# Side chains at the interface between a minibinder and acyl carrier protein

A serine in a conserved Asp-Ser-Leu motif is the hallmark of acyl carrier protein, bearing the arm that holds growing fatty acids. Here a 93-residue helical minibinder was modelled against the surface around that serine in an acyl carrier protein from flowering plants (Magnoliopsida). Every structure was predicted, and every change in binding was computed rather than measured.

Target sequence: MTSVTGSSMSMTSLSGSFKQTQAKPETVNKVCEIVRKQLALPAETAVTGESKFATLGADSLDTVEIVMGLEEAFDISVKEDSAQTIATVQDAADLIEDLVMEKDA

Starting binder: SFYREKLEKYIRWFLWAVRLHFLMAENPQEISPESVRRLLERIKERLLRREPPEFIGHGISAEELRAFLDNIAEEMEDAGIALLAELKAAAAQ

Folding the sequences together gives this model.
Amino acid sequence: MTSVTGSSMSMTSLSGSFKQTQAKPETVNKVCEIVRKQLALPAETAVTGESKFATLGADSLDTVEIVMGLEEAFDISVKEDSAQTIATVQDAADLIEDLVMEKDA
Amino acid sequence: SFYREKLEKYIRWFLWAVRLHFLMAENPQEISPESVRRLLERIKERLLRREPPEFIGHGISAEELRAFLDNIAEEMEDAGIALLAELKAAAAQ
């Protein structure tokens, strides 16, 4: 079955569902713009949800600064443990959406 | 308190920056403690640029913020160097 991942995660184990909110396109786009600005990327450089920070040329300080900028932009507090899971723009956007939902809850 | 929460946050973010520096390095075993100290100074400079409005809102001047960061700098440096050593040891196994 090509959808093996769906059968065990969706029906019997929802223990992470609140933490795995898929970010809205608006959130992904906002993260892309923040990343582009922080890294001073030219308009020709594609920044999408699948983009990895390292591939975009972010060094360690750039990456930390991006996350700090995201905290400010979305008025959230990102824990270091959660930040270690962020590799792509989508990862960051998903985490942001989870944190925003927790703040609003 | 405000200071304690900020101290804990700054230490955690600095340590994350050290970990990323190690992971992204071409030759991680050659990273020196001086690289950790330079990273700390860069982070302090950026924090001093970013943070004063929030601290001013709590009645803390930019000069007081600098003193705060300088006061915790030795602890942050020691923790960063210790983390670097741990990462090198783990990678060598």
């Amino acid at each position: 079955m090509t959808s093996v991942t769906g059968s065990s995660m969706s029906m019997t184990s929802l223990s992470g569902s609140f933490k795995q909110t898929q970010a809205k396109p608006e959130t992904v786009n906002k993260v892309c713009e923040i990343v582009r600005k922080q890294l001073a990327l030219p308009a020709e450089t594609a920044v999408t949800g699948e983009s990895k920070f390292a591939t975009l040329g972010a060094d360690s300080l750039d990456t930390v600064e991006i996350v700090m900028g995201l905290e400010e932009a979305f008025d959230i507090s990102v824990k270091e443990d959660s930040a270690q899971t962020i590799a792509t723009v989508q990862d960051a956007a998903d985490l942001i959406e989870d944190l925003v939902m927790e703040k609003d809850a | 308190s405000f200071y304690r929460e900020k101290l804990e946050k700054y230490i955690r973010w600095f340590l994350w920056a050290v970990r990323l520096h190690f992971l992204m390095a071409e030759n991680p075993q050659e990273i020196s403690p001086e690289s950790v100290r330079r990273l700390l100074e860069r982070i302090k400079e950026r924090l001093l640029r970013r943070e004063p409005p929030e601290f001013i809102g709590h009645g803390i001047s930019a000069e007081e913020l600098r003193a705060f960061l300088d006061n915790i700098a030795e602890e942050m440096e020691d923790a960063g160097i210790a983390l670097l050593a741990e990462l090198k040891a783990a990678a060598a196994q």

The target offered a hydrophobic patch, including Leu61, Val64, Val67 and Met68, bordered by acidic residues. Binder helices 1 and 2 lay against it. Each variant below was built from and compared with the working design, meaning the best binder up to that point.

## The hydrophobic patch and its acidic border

In design 1, the p.Arg46Lys + p.Leu47Glu variant was predicted to bind the target more weakly. Binder Arg46 had rested against target Leu61 and formed a salt bridge with Glu65, while binder Leu47 grazed target Met68. The variant could not be placed reliably, so repulsion between the new glutamate and the acidic surface remained a conjecture. The starting binder was kept.

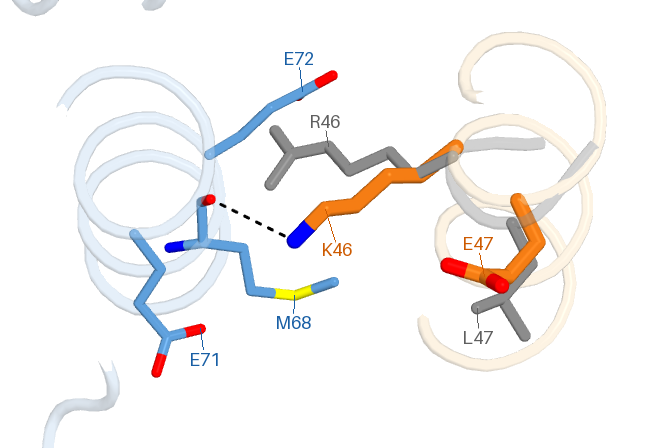
The p.Arg46Lys + p.Leu47Glu swaps near target Met68, Glu71 and Glu72, with the old binder overlaid on the new pose (old side chains gray, new ones orange, target residues blue). Only one of the repeated predictions is pictured each time, with dashes for its possible hydrogen bonds; only those that persist from model to model count as bonds in the text.

Introducing p.Trp16Met + p.Gln29Met + p.Glu51Asn in design 2 greatly increased the predicted affinity. On binder helix 1, Trp16 had touched target Thr63, Val64, Val67, Glu80 and Ala83; methionine gave up Thr63 and Val64 but reached Val78. Binder Arg12 took over from Lys9 as the partner of target Glu71, met Ser77 and hydrogen-bonded to the Val78 backbone. The slimmer, flexible methionine may have let the helix settle better. The other swaps lay in loops without lasting target contact, although no swap was tested alone. This became the working design.

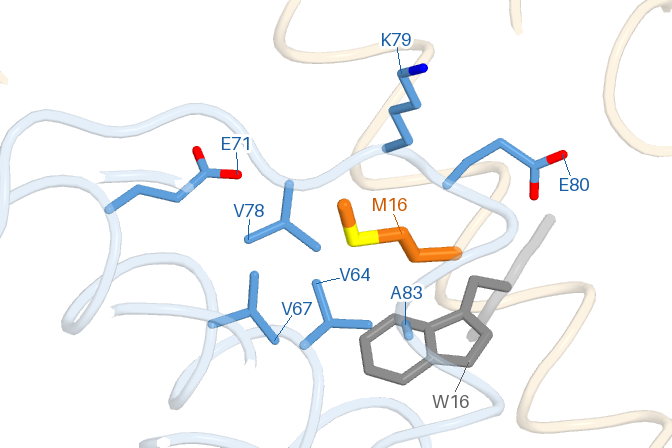
The p.Trp16Met swap among target Val64, Val67, Val78, Glu80 and Ala83.

For design 3, p.Leu23Tyr + p.Arg50Tyr, the prediction was a large impairment. On binder helix 1, Tyr23 kept leucine's contact with target Gln84 and added a hydrogen bond. On helix 2, however, Arg50 had bridged to target Glu65 and Glu72 and leaned on Met68, whereas Tyr50 found no stable partner. Losing those charge pairs plausibly outweighed the new bond.

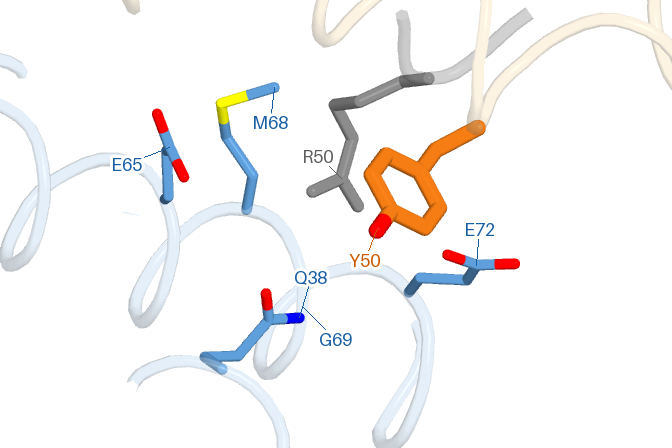
The p.Arg50Tyr swap near target Glu65, Met68 and Glu72.

All told, design 4, p.Trp13Phe + p.Arg19Glu + p.Ile43Val, was expected to bind far more weakly. On binder helix 1, Phe13 still covered target Val64, Met68 and Glu71 but lacked tryptophan's hydrogen bond to Glu71, and Glu19 forfeited arginine's salt bridge with target Glu80. On helix 2, the shorter Val43 touched target Leu61 but no longer Met68. Each swap removed something, so none could be singled out.

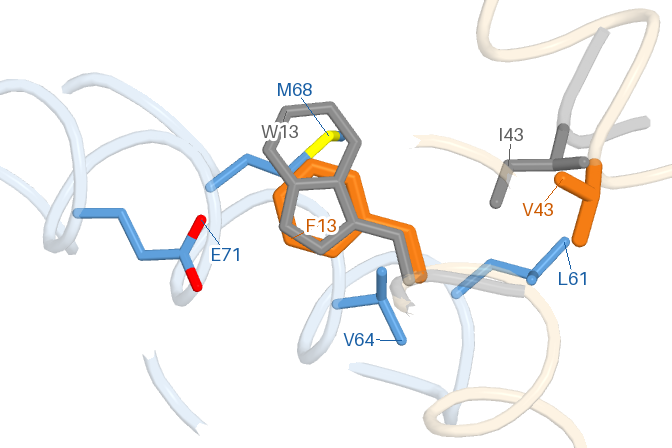
The p.Trp13Phe + p.Ile43Val swaps beside target Leu61, Val64, Met68 and Glu71.

## Helix 1 and the target from Ser77 to Gln84

Introducing p.Arg12Trp + p.Met16His + p.Leu23Lys in design 5 sharply decreased the modelled affinity. Of binder Arg12's target partners, Glu71, Ser77, Val78 and Glu80, tryptophan retained only Glu80. Binder His16 left target Val67, Val78 and Ala83, perhaps because a polar ring suited them poorly, and binder Lys23 scarcely reached target Gln84. The whole binder also shifted.

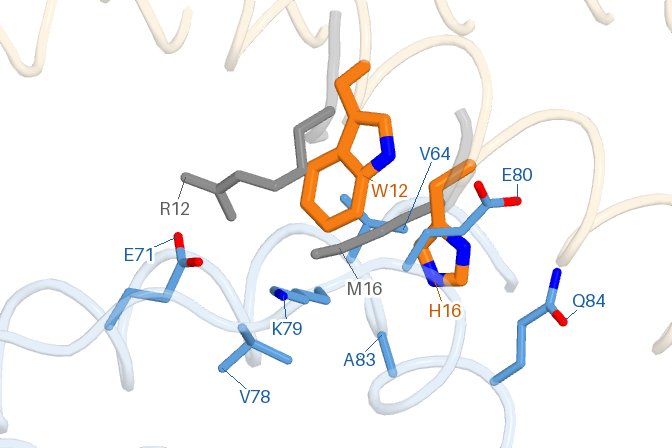
The p.Arg12Trp + p.Met16His swaps with target Glu71, Val78, Glu80, Ala83 and Gln84.

Design 6, p.Arg12Gly + p.Ser35Asp + p.Ile43Leu, was computed to be a probable wash. Glycine surrendered the polar bonds of binder Arg12, but binder Lys9, a helical turn away, picked up target Glu71 and Ser77 and apparently compensated. On helix 2, Leu43 kept target Leu61 but lost Met68, and position 35 stayed out of contact. The working design was unchanged.

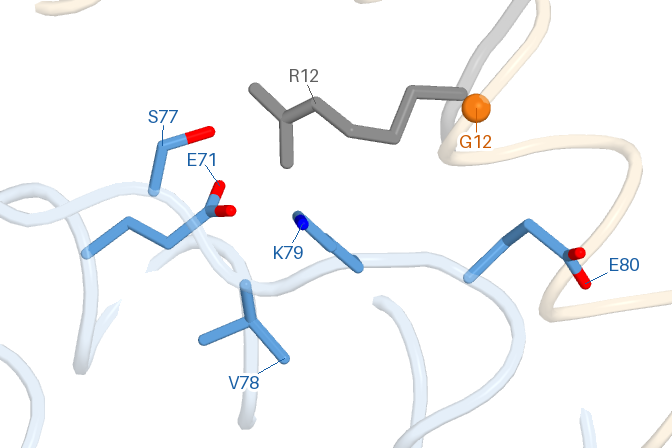
The p.Arg12Gly swap facing target Glu71, Ser77, Val78 and Glu80.

The p.Arg19Phe + p.Leu20Thr + p.Leu23Met variant, design 7, was predicted to bind much more weakly. Binder Arg19 had paired with target Glu80, Leu20 had lain against target Ser60, Thr63 and Ala83, and Leu23 against target Gln84. Removing a charge and shrinking a hydrophobic side chain may both have hurt, but no trustworthy arrangement emerged from which to read new contacts.

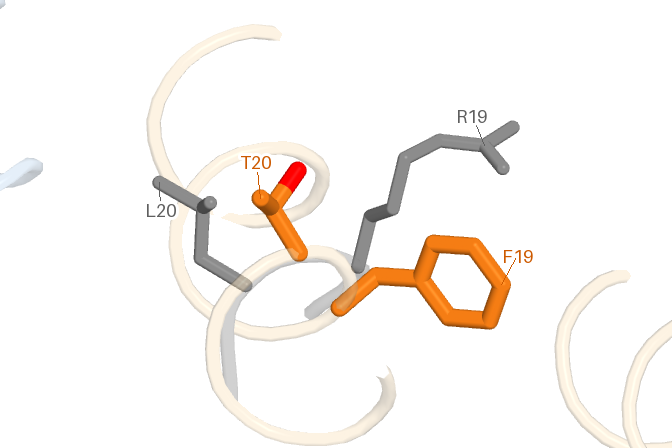
The p.Arg19Phe + p.Leu20Thr swaps, with the old binder overlaid on the new pose.

Bringing p.Leu15Phe + p.Arg19Lys + p.Leu20Phe into design 8 greatly lowered the expected affinity. Binder Phe15 only brushed target Glu80, where leucine had rested, and binder Lys19 moved the salt bridge from target Glu80 to Asp81. Binder Phe20 added target Val64, yet Trp13 lost its hydrogen bond to target Glu71. The bulkier rings may have disturbed the seating of the helix.

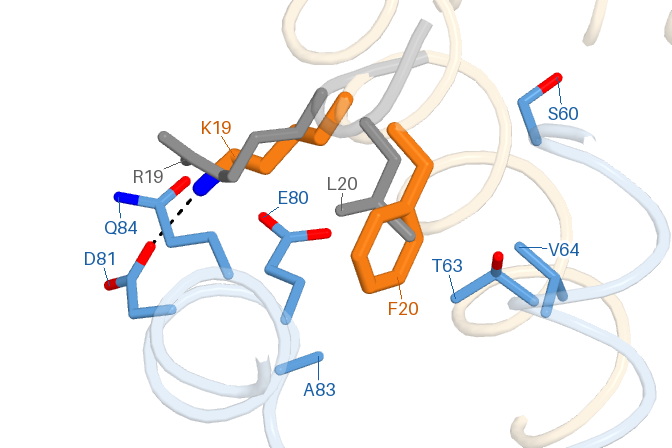
The p.Arg19Lys + p.Leu20Phe swaps near target Ser60, Thr63, Val64, Glu80 and Asp81.

## Around target Val64, Met68 and Glu71

For design 9, p.Ala17Val + p.Arg50Tyr, the computed verdict was an impairment. On binder helix 1, Val17 pressed against target Leu61 and Val64, which alanine had only skimmed, but binder Trp13 lost target Val64. Binder Tyr50 hydrogen-bonded to target Glu72, probably a poor exchange for arginine's salt bridges, whose loss had also marked design 3.

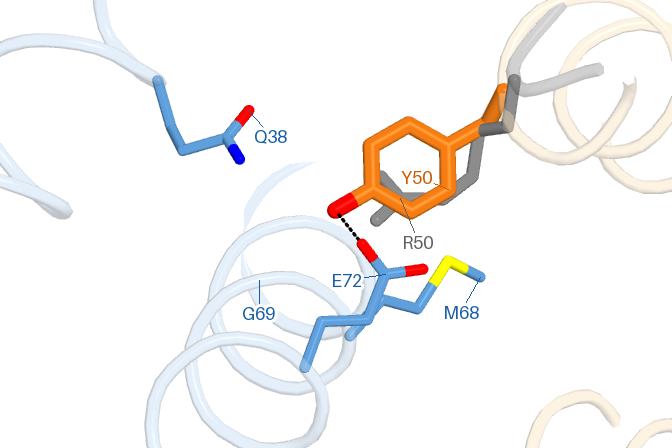
The p.Arg50Tyr swap near target Met68, Gly69 and Glu72, with the old binder overlaid on the new pose.

Overall, design 10, p.Leu23His + p.Leu47Lys, bound far more weakly in the prediction. Binder His23 all but lost target Gln84. Lys47 still met target Met68, as leucine had, but binder Ile43 no longer did. A charge beside the hydrophobic patch, with no salt bridge to offset it, may have been costly, though the contacts hardly explained so large a drop.

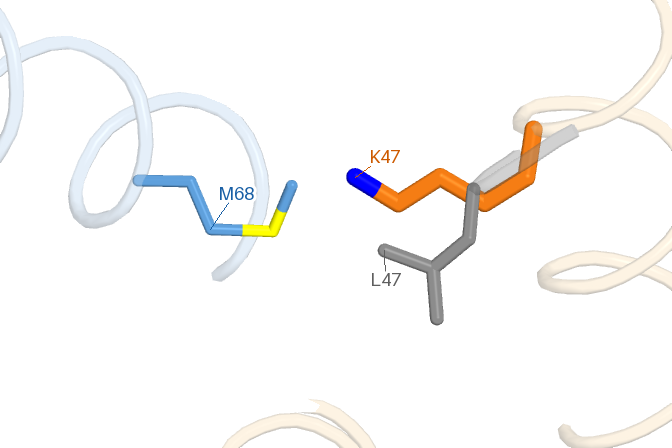
The p.Leu47Lys swap beside target Met68.

Introducing p.Trp13Lys + p.Leu39Gln in design 11 steeply reduced the predicted affinity. Binder Lys13 kept target Val64 and Met68 and formed a salt bridge with Glu71, while Gln39 on helix 2 turned a faint contact with target Ser60 into a hydrogen bond. However, binder Arg12 lost target Ser77 and Val78, and Arg19 lost its bridge to target Glu80. A thin, charged chain probably covered the patch less well than an aromatic ring.

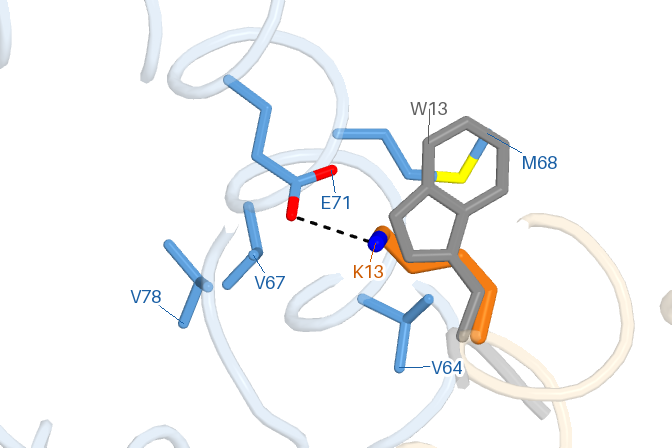
The p.Trp13Lys swap among target Val64, Val67, Met68 and Glu71.

Design 12, p.Glu8Arg + p.Arg12Gly + p.Trp13Tyr, was a probable wash in the model. Binder Tyr13 reproduced tryptophan's packing and its hydrogen bond to target Glu71, suggesting that a ring bearing a donor suited this position. With Arg12 gone, binder Lys9 again stepped in, engaging target Glu71, Ser77 and the Val78 backbone. Binder position 8 made no lasting contact either way. The working design was retained.

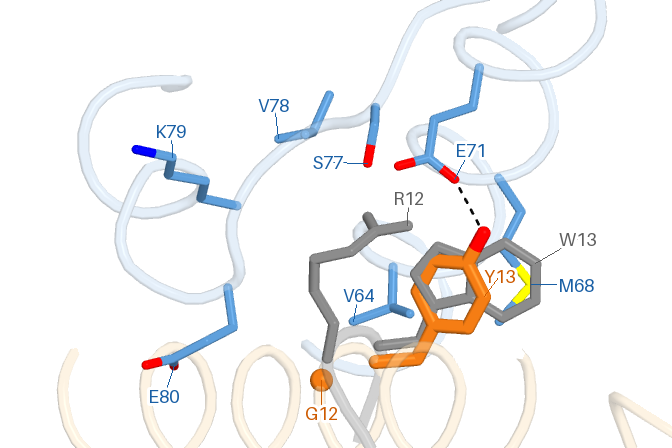
The p.Arg12Gly + p.Trp13Tyr swaps with target Val64, Met68, Glu71, Ser77 and Val78.

## From target Glu80 across to Leu61

Design 13, the p.Leu15Phe + p.Arg19Glu + p.Arg50Asp variant, was expected to bind much more weakly. Binder Glu19 put a negative charge beside target Glu80, where arginine had formed a salt bridge. Binder Asp50 lost target Glu65, Met68 and Glu72, Phe15 disengaged from target Glu80, and the binder moved. Charge reversal against an acidic surface was the likeliest cause.

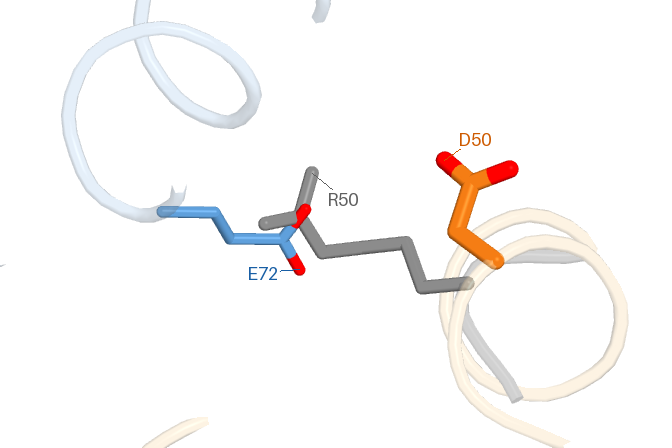
The p.Arg50Asp swap near target Glu72, with the old binder overlaid on the new pose.

Placing p.Leu15Gln + p.Ala17Met + p.Met24Leu in design 14 greatly decreased the computed affinity. Binder Gln15 nearly lost target Glu80, and binder Leu24 kept target Ser60 but not Asp59. The long Met17 reached target Leu61, Val64 and Glu65, while binder Trp13 lost its packing against target Val64 and Glu71. As in design 9, enlarging position 17 may have crowded the tryptophan.

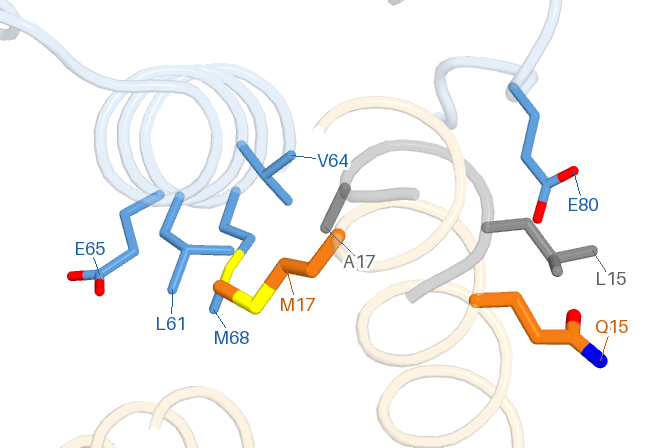
The p.Leu15Gln + p.Ala17Met swaps near target Leu61, Val64, Glu65 and Glu80.

For design 15, p.Ile43Phe + p.Leu83Arg, the prediction was an improvement. Binder Phe43 spanned target Leu61 and Met68 as isoleucine had, but with a broader surface. On binder helix 3, Arg83 formed a salt bridge with target Glu80, which leucine had hardly reached. Fuller packing, the added charge pair or both could have been responsible. This became the working design.

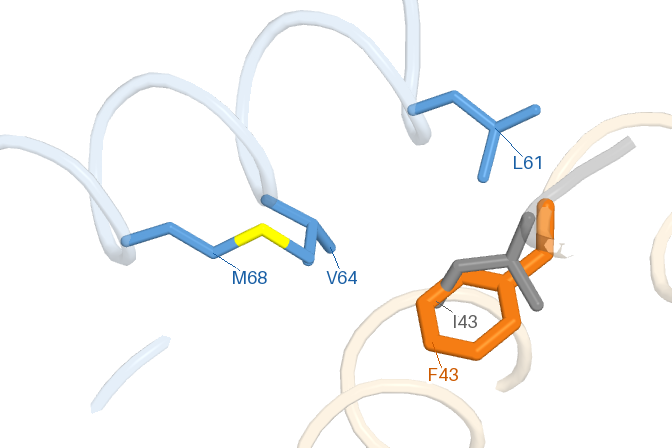
The p.Ile43Phe swap beside target Leu61, Val64 and Met68.

All told, design 16, p.Met16Leu + p.Leu20Lys + p.His21Phe, was predicted to bind far more weakly. Binder Leu16 gained target Val64 but lost Val78 and Glu80, perhaps lacking methionine's reach. Binder Lys20 traded target Ala83 for hydrogen bonds to the Gln84 and Ile86 backbone, while Phe21, like histidine, merely grazed target Ser60. Binder Leu23 and Met24 lost target Gln84 and Ser60, respectively. The new bonds apparently did not repay the lost packing.

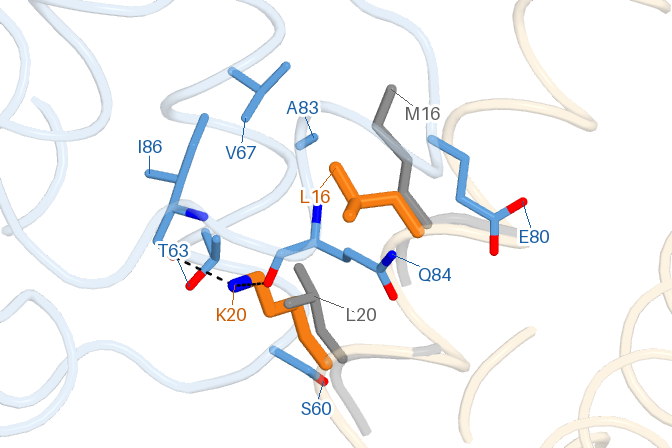
The p.Met16Leu + p.Leu20Lys swaps among target Ser60, Thr63, Val67, Ala83, Gln84 and Ile86.

## The whole interface

Design 15 was the best overall, with far stronger predicted binding than the start and a confidently modelled interface. It carried p.Trp16Met + p.Gln29Met + p.Ile43Phe + p.Glu51Asn + p.Leu83Arg.

Final binder: SFYREKLEKYIRWFLMAVRLHFLMAENPMEISPESVRRLLERFKERLLRRNPPEFIGHGISAEELRAFLDNIAEEMEDAGIARLAELKAAAAQ

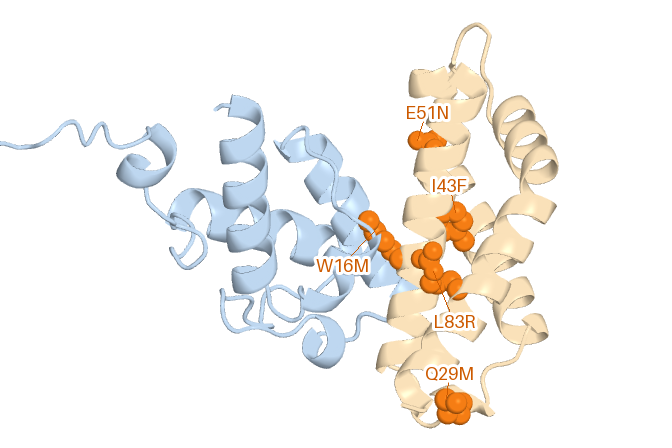
The final complex, with the target pale blue, the binder pale orange and side chains that differ from the start as orange spheres.

The predictions favored a hydrophobic center on the binder. Position 13 suited an aromatic hydrogen-bond donor, tryptophan or tyrosine, over target Val64, Met68 and Glu71. The best designs had a flexible methionine at binder position 16, a small alanine at 17 and leucine at 20. Binder Leu39, Phe43 and Leu47 covered target Leu61 and Met68, with binder Leu15, Leu23 and Met24 packing at the edges.

Around that center, the predictions favored arginines facing the target's acids: binder Arg42, Arg46 and Arg50 toward target Asp59, Asp62 and Glu65, and binder Arg19 and Arg83 toward target Glu80. Binder Arg12 appeared dispensable when Lys9 could cover for it.

Because the swaps came in groups, the warnings remained inferences. The predictions disfavored designs that put acids at binder positions 19, 47 or 50, replaced Arg50, enlarged Ala17, or exchanged hydrophobic interface residues for lysine or histidine, even when a new polar bond formed.